User: What surface of acyloxyacyl hydrolase, from Gammaproteobacteria, does this 64-residue minibinder cover?

Target: MPVIGFPRHAVSFGLVPSVLACLLAPGPSVADDWELQSLSLRARVSEKTLLGEEAPEDFKEYDLSANVGLPWERYAASGWGVGTRVMASAGLLRGAGENALVVSAIPELTLGSEDGRFLLDLGAGGVLISRHRFGEQDFGGPFQFALTLGVRVPLYRRLGVGYRFLHYSDAGVNGPDTTGADFHMIEFSYR

Starting binder: MSEEEKEKKRKRLLRIIVENIMFYMFMFIYKDFFPEAISDEEAERLFDINLESFEERMERVLNE

Advisor: It covers a largely nonpolar stretch of strands around the target's P107, G125, F145 and L147, with polar H167 and S169 alongside. The binder's first helix lies there and against the target's L51 loop. Its second helix meets the target's helical V11 and L15 and the loop from A171 to D177.

All structures and binding changes here are computed predictions, with no measurement to confirm them. Each mutant is made from the best design so far, called the template, and compared with it.

User: Would you keep the mutant with M22->A and L46->P or drop it?

Advisor: Drop it; predicted binding suffers badly. In the template, M22 rests against the target's F145, A146 and L147, and L46 against its V11 and L15. The mutant cannot be placed reliably on the target. Alanine removes most of a contacting side chain and proline may disturb the second helix, so either could be responsible.

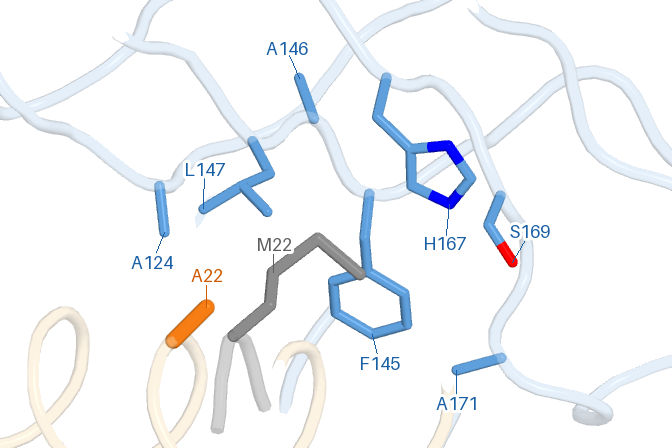
M22->A near the target's F145, A146 and L147, with the old side chain gray, the new one orange and target residues blue. Each close-up shows one of several predicted models, with close polar atoms joined by dashes; the discussion ignores those that don't recur across predictions.

User: Verdict on R15->T with F33->R?

Advisor: Neutral in the prediction, so the template stays. Threonine keeps R15's contact with the target's L51 and adds hydrogen bonds to the backbone of L51 and G52. Position 33 gives up the target's W72 and only grazes its L70. A gain and a loss may cancel, or both may matter little.

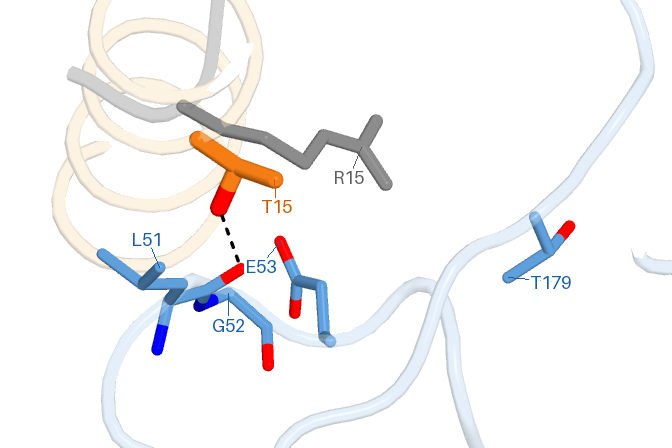
R15->T beside the target's L51, G52 and E53.

User: Is the mutant with Y30->L and I49->M going to bind the target worse?

Advisor: No, about equally as modelled, and neither edit is kept. Y30 touches the target's P107 and hydrogen-bonds to its A105 backbone, whereas leucine just brushes its V19. Methionine at 49 keeps the target's V173 but loses V11. A new hydrogen bond from the binder's N50 to the target's A171 backbone may compensate.

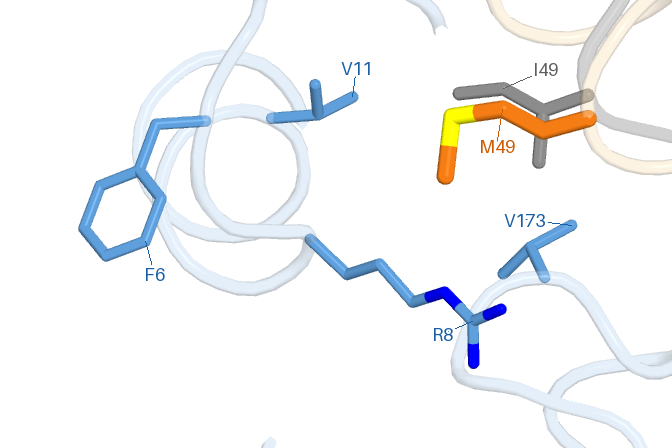
I49->M near the target's F6, V11 and V173.

User: Tell me what K8->R does to affinity for the target.

Advisor: It leaves predicted affinity essentially unchanged, and the template keeps K8. Both side chains are positively charged, and neither makes a lasting contact with the target from this spot in the first helix.

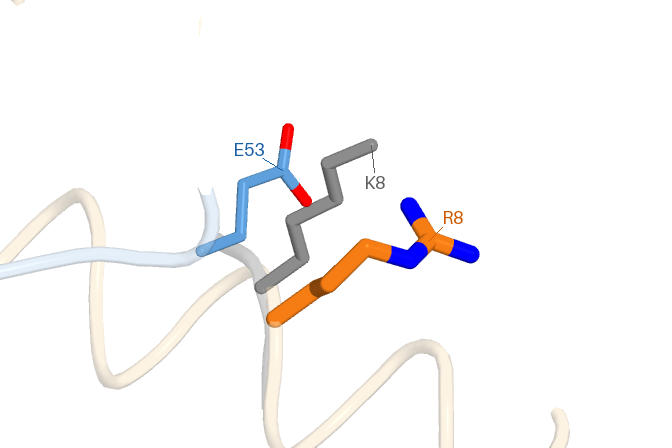
K8->R shown with the target's E53.

User: Would you keep or drop F26->L with E56->K?

Advisor: Drop it; computed binding falls sharply. F26, in the first helix, lies against the target's G125, F143 and F145, while E56, in the second, touches its P176. No dependable bound arrangement emerges for the mutant, and this pair cannot separate the lost ring from the reversed charge.

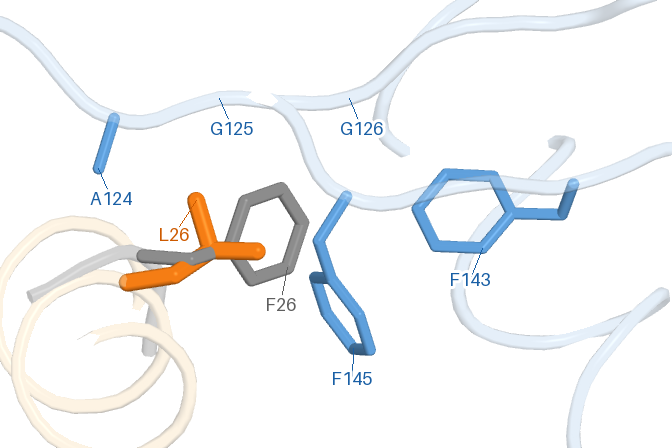
F26->L near the target's G125, F143 and F145.

User: Verdict on F26->T?

Advisor: Beneficial, by prediction, and it becomes the template. Threonine loses the target's F143 but still touches G125 and F145, and it adds a hydrogen bond to the G125 backbone. Glycine leaves its backbone accessible, which probably suits a short side chain with a hydroxyl. The binder's Y30 also gains a bond to the target's G126 backbone, and F34 reaches the target's P107.

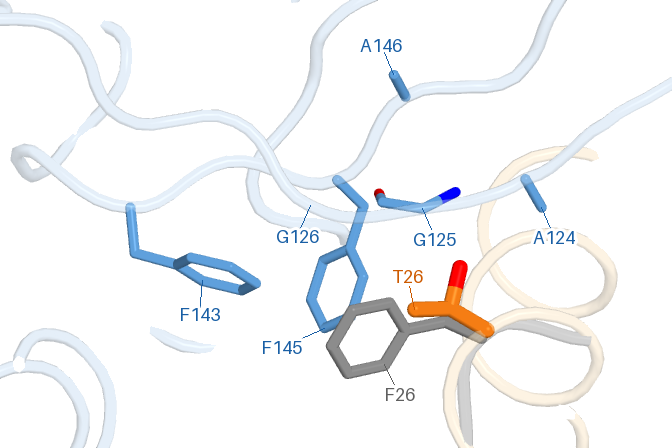
F26->T beside the target's G125, G126 and F145.

User: Is the mutant with T26->L and E52->M going to bind worse?

Advisor: Yes, it is predicted to be far worse and is set aside. It has no trustworthy placement on the target. Leucine cannot make threonine's hydrogen bond to the target's G125, and the binder's E52 has no regular contact to lose, so suspicion falls on position 26.

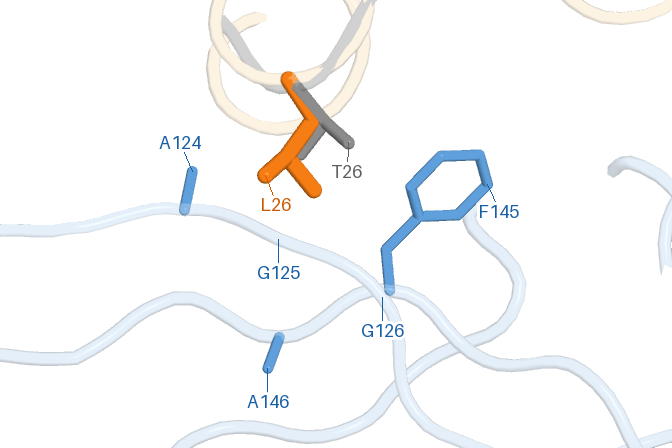
T26->L laid onto the template's pose, near the target's G125 and F145.

User: Tell me what R15->F with A37->Y does to affinity.

Advisor: It lowers expected affinity, so the template stands. There, R15 touches the target's L51 and forms a salt bridge with its E53; phenylalanine holds neither. In the binder's loop, A37 touches the target's C22 and bonds through its own backbone to the target's S18, while tyrosine meets P17 and A21 instead. Losing either polar link could explain the decline.

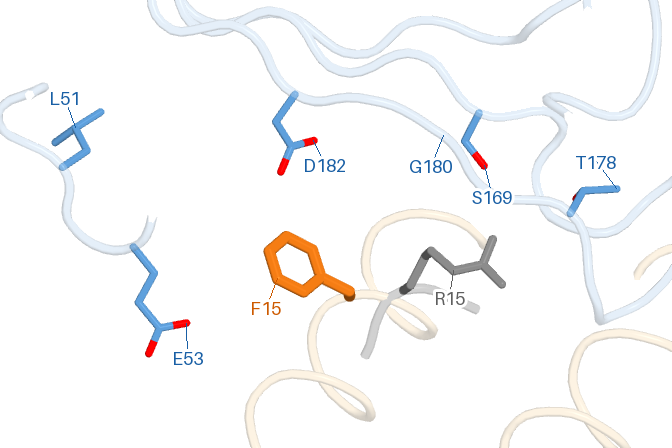
R15->F near the target's L51 and E53.

User: Would you keep T26->L on its own or drop it?

Advisor: Drop it; predicted binding suffers greatly, with no convincing complex. Leucine alone is therefore enough to do the damage. It lacks the hydroxyl that bonds to the target's G125, but so does the tolerated starting phenylalanine. Perhaps leucine supplies neither that bond nor a flat ring to lie against the target's F143 and F145.

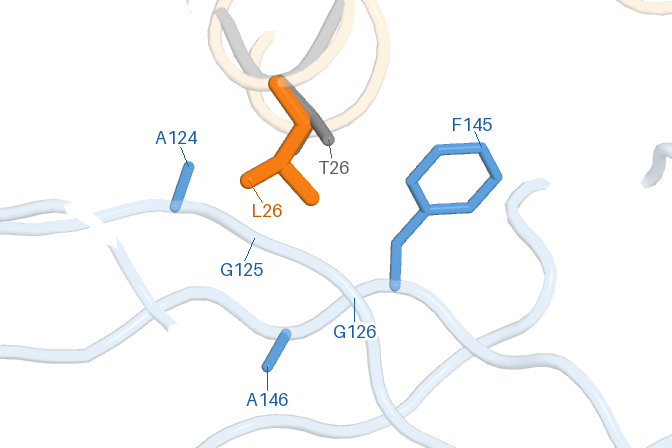
T26->L overlaid on the template's pose, with the target's A124, G125 and F145.

User: Verdict on I49->F with E56->I?

Advisor: Beneficial as computed, and both second-helix edits enter the template. Phenylalanine keeps the target's V11 and V173, though not F6, and isoleucine takes over glutamate's contact with the target's P176. A larger hydrophobic group may suit the valines, and an uncharged one the proline ring, but neither edit is isolated. The hydrogen bond to the target's A171 backbone also passes from the binder's R57 to N50.

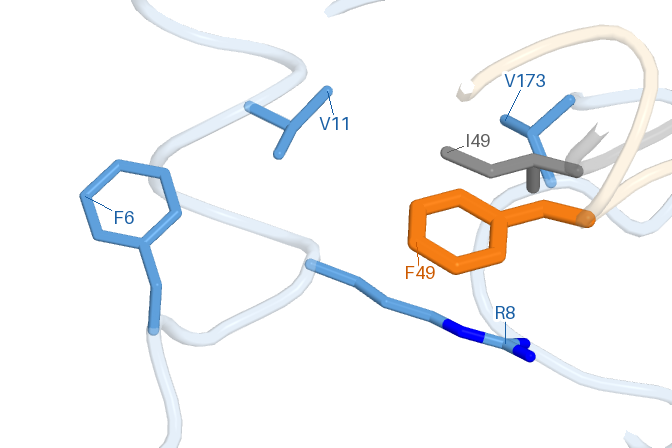
I49->F beside the target's F6, V11 and V173.

User: Is the mutant with R15->M, M22->V and A37->M going to bind worse?

Advisor: Yes, far worse in the prediction, so none is kept. M22 spans the target's F145, A146, L147, H167 and S169, whereas valine reaches only L147. The new methionines still make contact, position 15 with the target's L51 and G52, and 37 with its S18 and C22. Lost reach at 22 is a plausible cause, though the other edits may contribute.

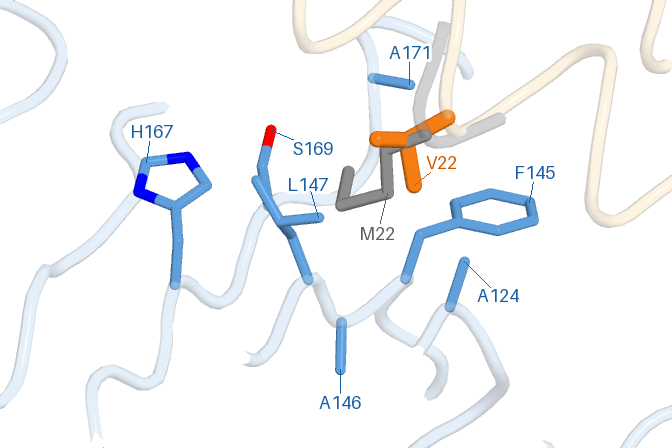
M22->V near the target's F145, L147, H167 and S169.

User: Tell me what M22->F with F49->I does to affinity.

Advisor: It lowers modelled affinity steeply, and the template is unchanged. The mutant finds no reliable position on the target. Isoleucine at 49 works in earlier designs, touching the target's V11 and V173, so position 22 is the likelier problem. A rigid ring may not fit where flexible methionine lies among the target's F145, L147 and H167.

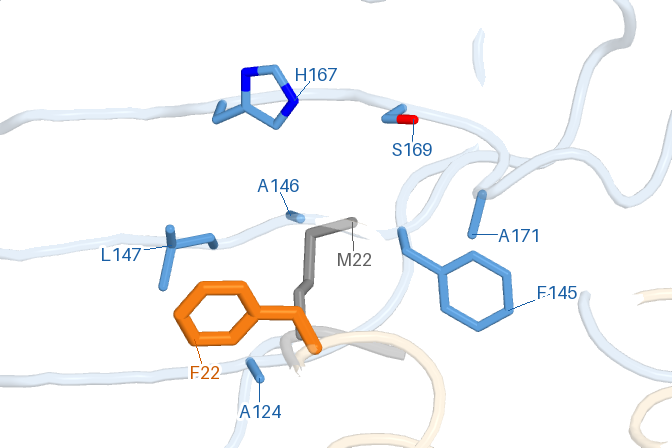
M22->F with the target's F145, L147 and H167.

User: Would you keep or drop the mutant with N20->S, M22->E and R45->P?

Advisor: Keep it; predicted binding improves, and all three edits join the template. Glutamate retains methionine's contacts with the target's F145, A146 and L147, and adds hydrogen bonds to the L147 backbone and S169, while the binder's E19 loses its own bond to S169. Position 20 has no persistent contact before or after, and proline at 45 loses only a faint touch on the target's V11. Glutamate's reach and polar tip offer the most visible explanation, but the credit belongs to the set.

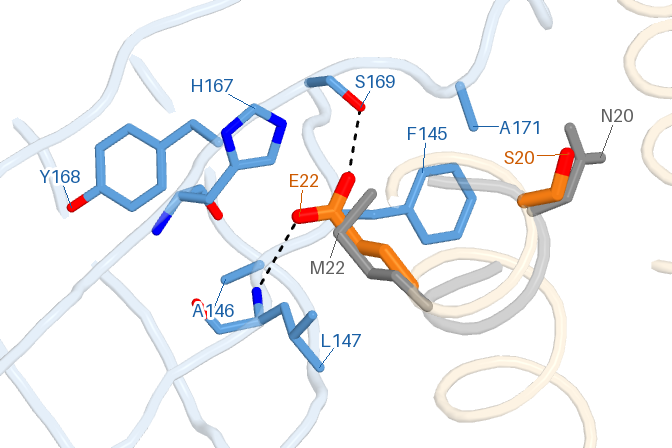
M22->E and N20->S, with the target's F145, L147 and S169.

User: Verdict on Y30->V with N50->I?

Advisor: Strongly detrimental, by prediction, and not carried forward. Y30 lies against the target's P107 and G125 and hydrogen-bonds to its G126 backbone, while N50 bonds to its A171 backbone. The mutant's placement is uncertain. Neither new side chain can form those bonds, and both branch close to the backbone, which helices tend to disfavor; either effect might matter.

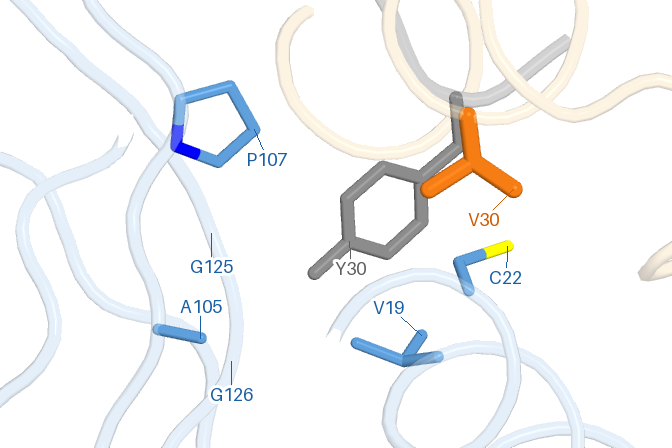
Y30->V near the target's P107, G125 and G126.

User: Is the mutant with R15->S, E22->R and R57->H going to bind worse?

Advisor: Yes, it is expected to be much worse and is discarded. No credible complex emerges, and three polar sites change together: R15's salt bridge to the target's E53, E22's bonds to its L147 and S169, and R57's bonds to its G175, P176 and T178. Shortening either arginine or reversing the charge at 22 could account for it.

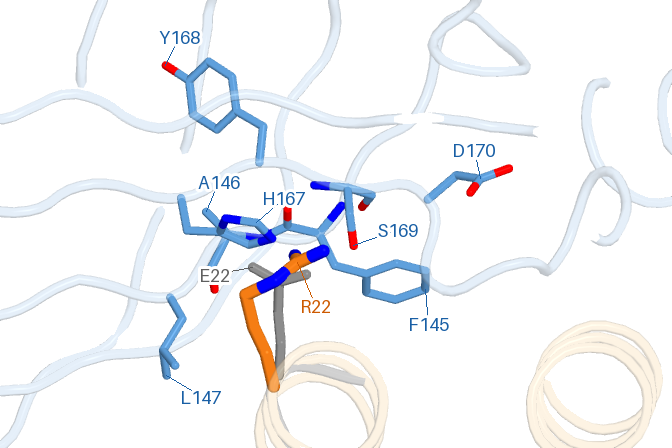
E22->R laid onto the template's pose, near the target's L147, H167 and S169.

User: Tell me what Y30->L alone does to affinity.

Advisor: It leaves computed affinity about the same, so Y30 stays. Leucine trades tyrosine's contacts with the target's P107, G125 and G126 for its V19 and L23. The tyrosine hydrogen bond thus seems dispensable, at least when other nonpolar contacts replace it.

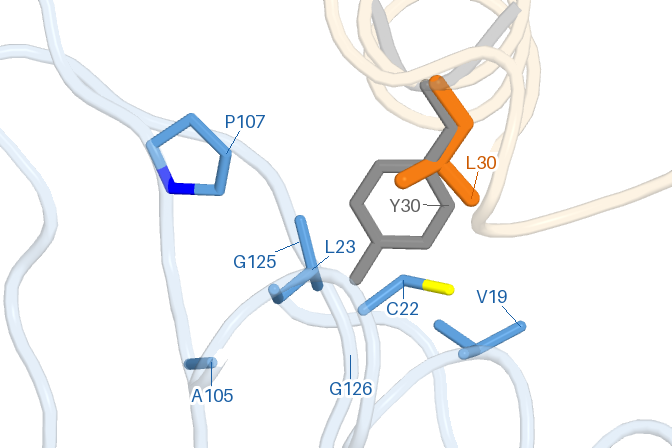
Y30->L among the target's V19, L23, P107 and G126.

User: Would you keep the R57->W mutant or drop it?

Advisor: Drop it; predicted binding suffers severely. From the second helix, R57 hydrogen-bonds to the target's backbone at G175, P176 and T178, and to the T178 side chain. With tryptophan, the binder has no well-defined position. A bulky ring with a single donor probably cannot replace arginine's long reach and several donors.

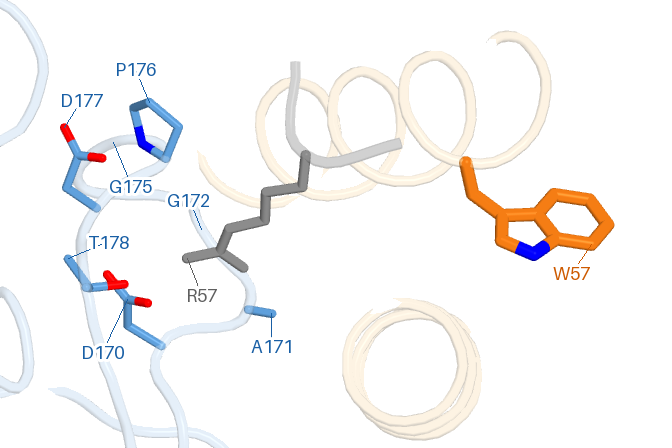
R57->W overlaid on the template's pose, beside the target's G175, P176 and T178.

User: Verdict on L46->I with S53->A?

Advisor: Detrimental as modelled, so the template holds. Isoleucine keeps leucine's contacts with the target's V11 and L15 but loses V173. Alanine still touches the target's G172, but loses serine's hydrogen bonds to the G172 and G175 backbone and its contact with P176. Both edits may loosen the hold on this loop, despite a new salt bridge from the binder's E52 to the target's R8.

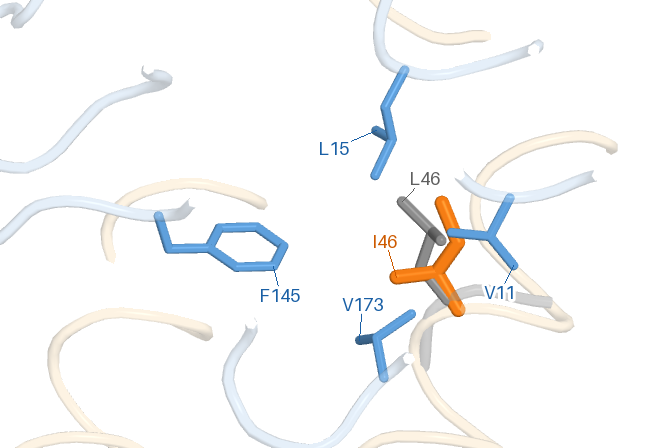
L46->I near the target's V11, L15 and V173.

User: Which design is best overall?

Advisor: The template carrying N20->S, M22->E, F26->T, R45->P, I49->F and E56->I. It is predicted to bind far better than the start, and its interface is modelled with confidence.

Final binder: MSEEEKEKKRKRLLRIIVESIEFYMTMFIYKDFFPEAISDEEAEPLFDFNLESFEIRMERVLNE

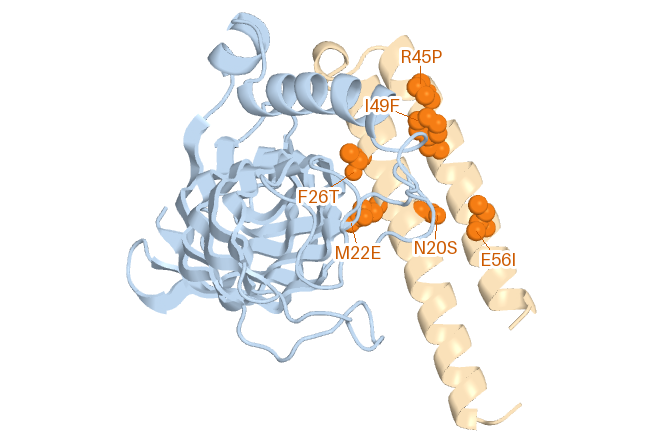
The whole final complex, with the target pale blue, the binder pale orange and side chains that differ from the start as orange spheres.

User: What does this target want from a binder?

Advisor: The predictions favor nonpolar contact combined with hydrogen bonds to the target's exposed backbone. On the binder's first helix, that means threonine at 26 against the target's G125, the only gain traced to a single edit. Position 22 suits a long, flexible side chain, methionine or the final design's glutamate, beside the target's F145 and L147. Position 30 accepts tyrosine or leucine, and the binder's E19 bonds to the target's H167, though no edit tests it.

On the second helix, they favor hydrophobic L46 and F49 against the target's V11 and V173, and I56 against its P176. The binder's N50, S53 and R57 supply hydrogen bonds to the target's loop from A171 to T178. Among these second-helix positions, only 57 is tested alone.

The clearest things to avoid are leucine at 26 and tryptophan at 57. With less certainty, because the edits come in combinations, the predictions also disfavor short, aromatic or positively charged residues at 22, proline at 46, and nonpolar replacements at 50 and 53.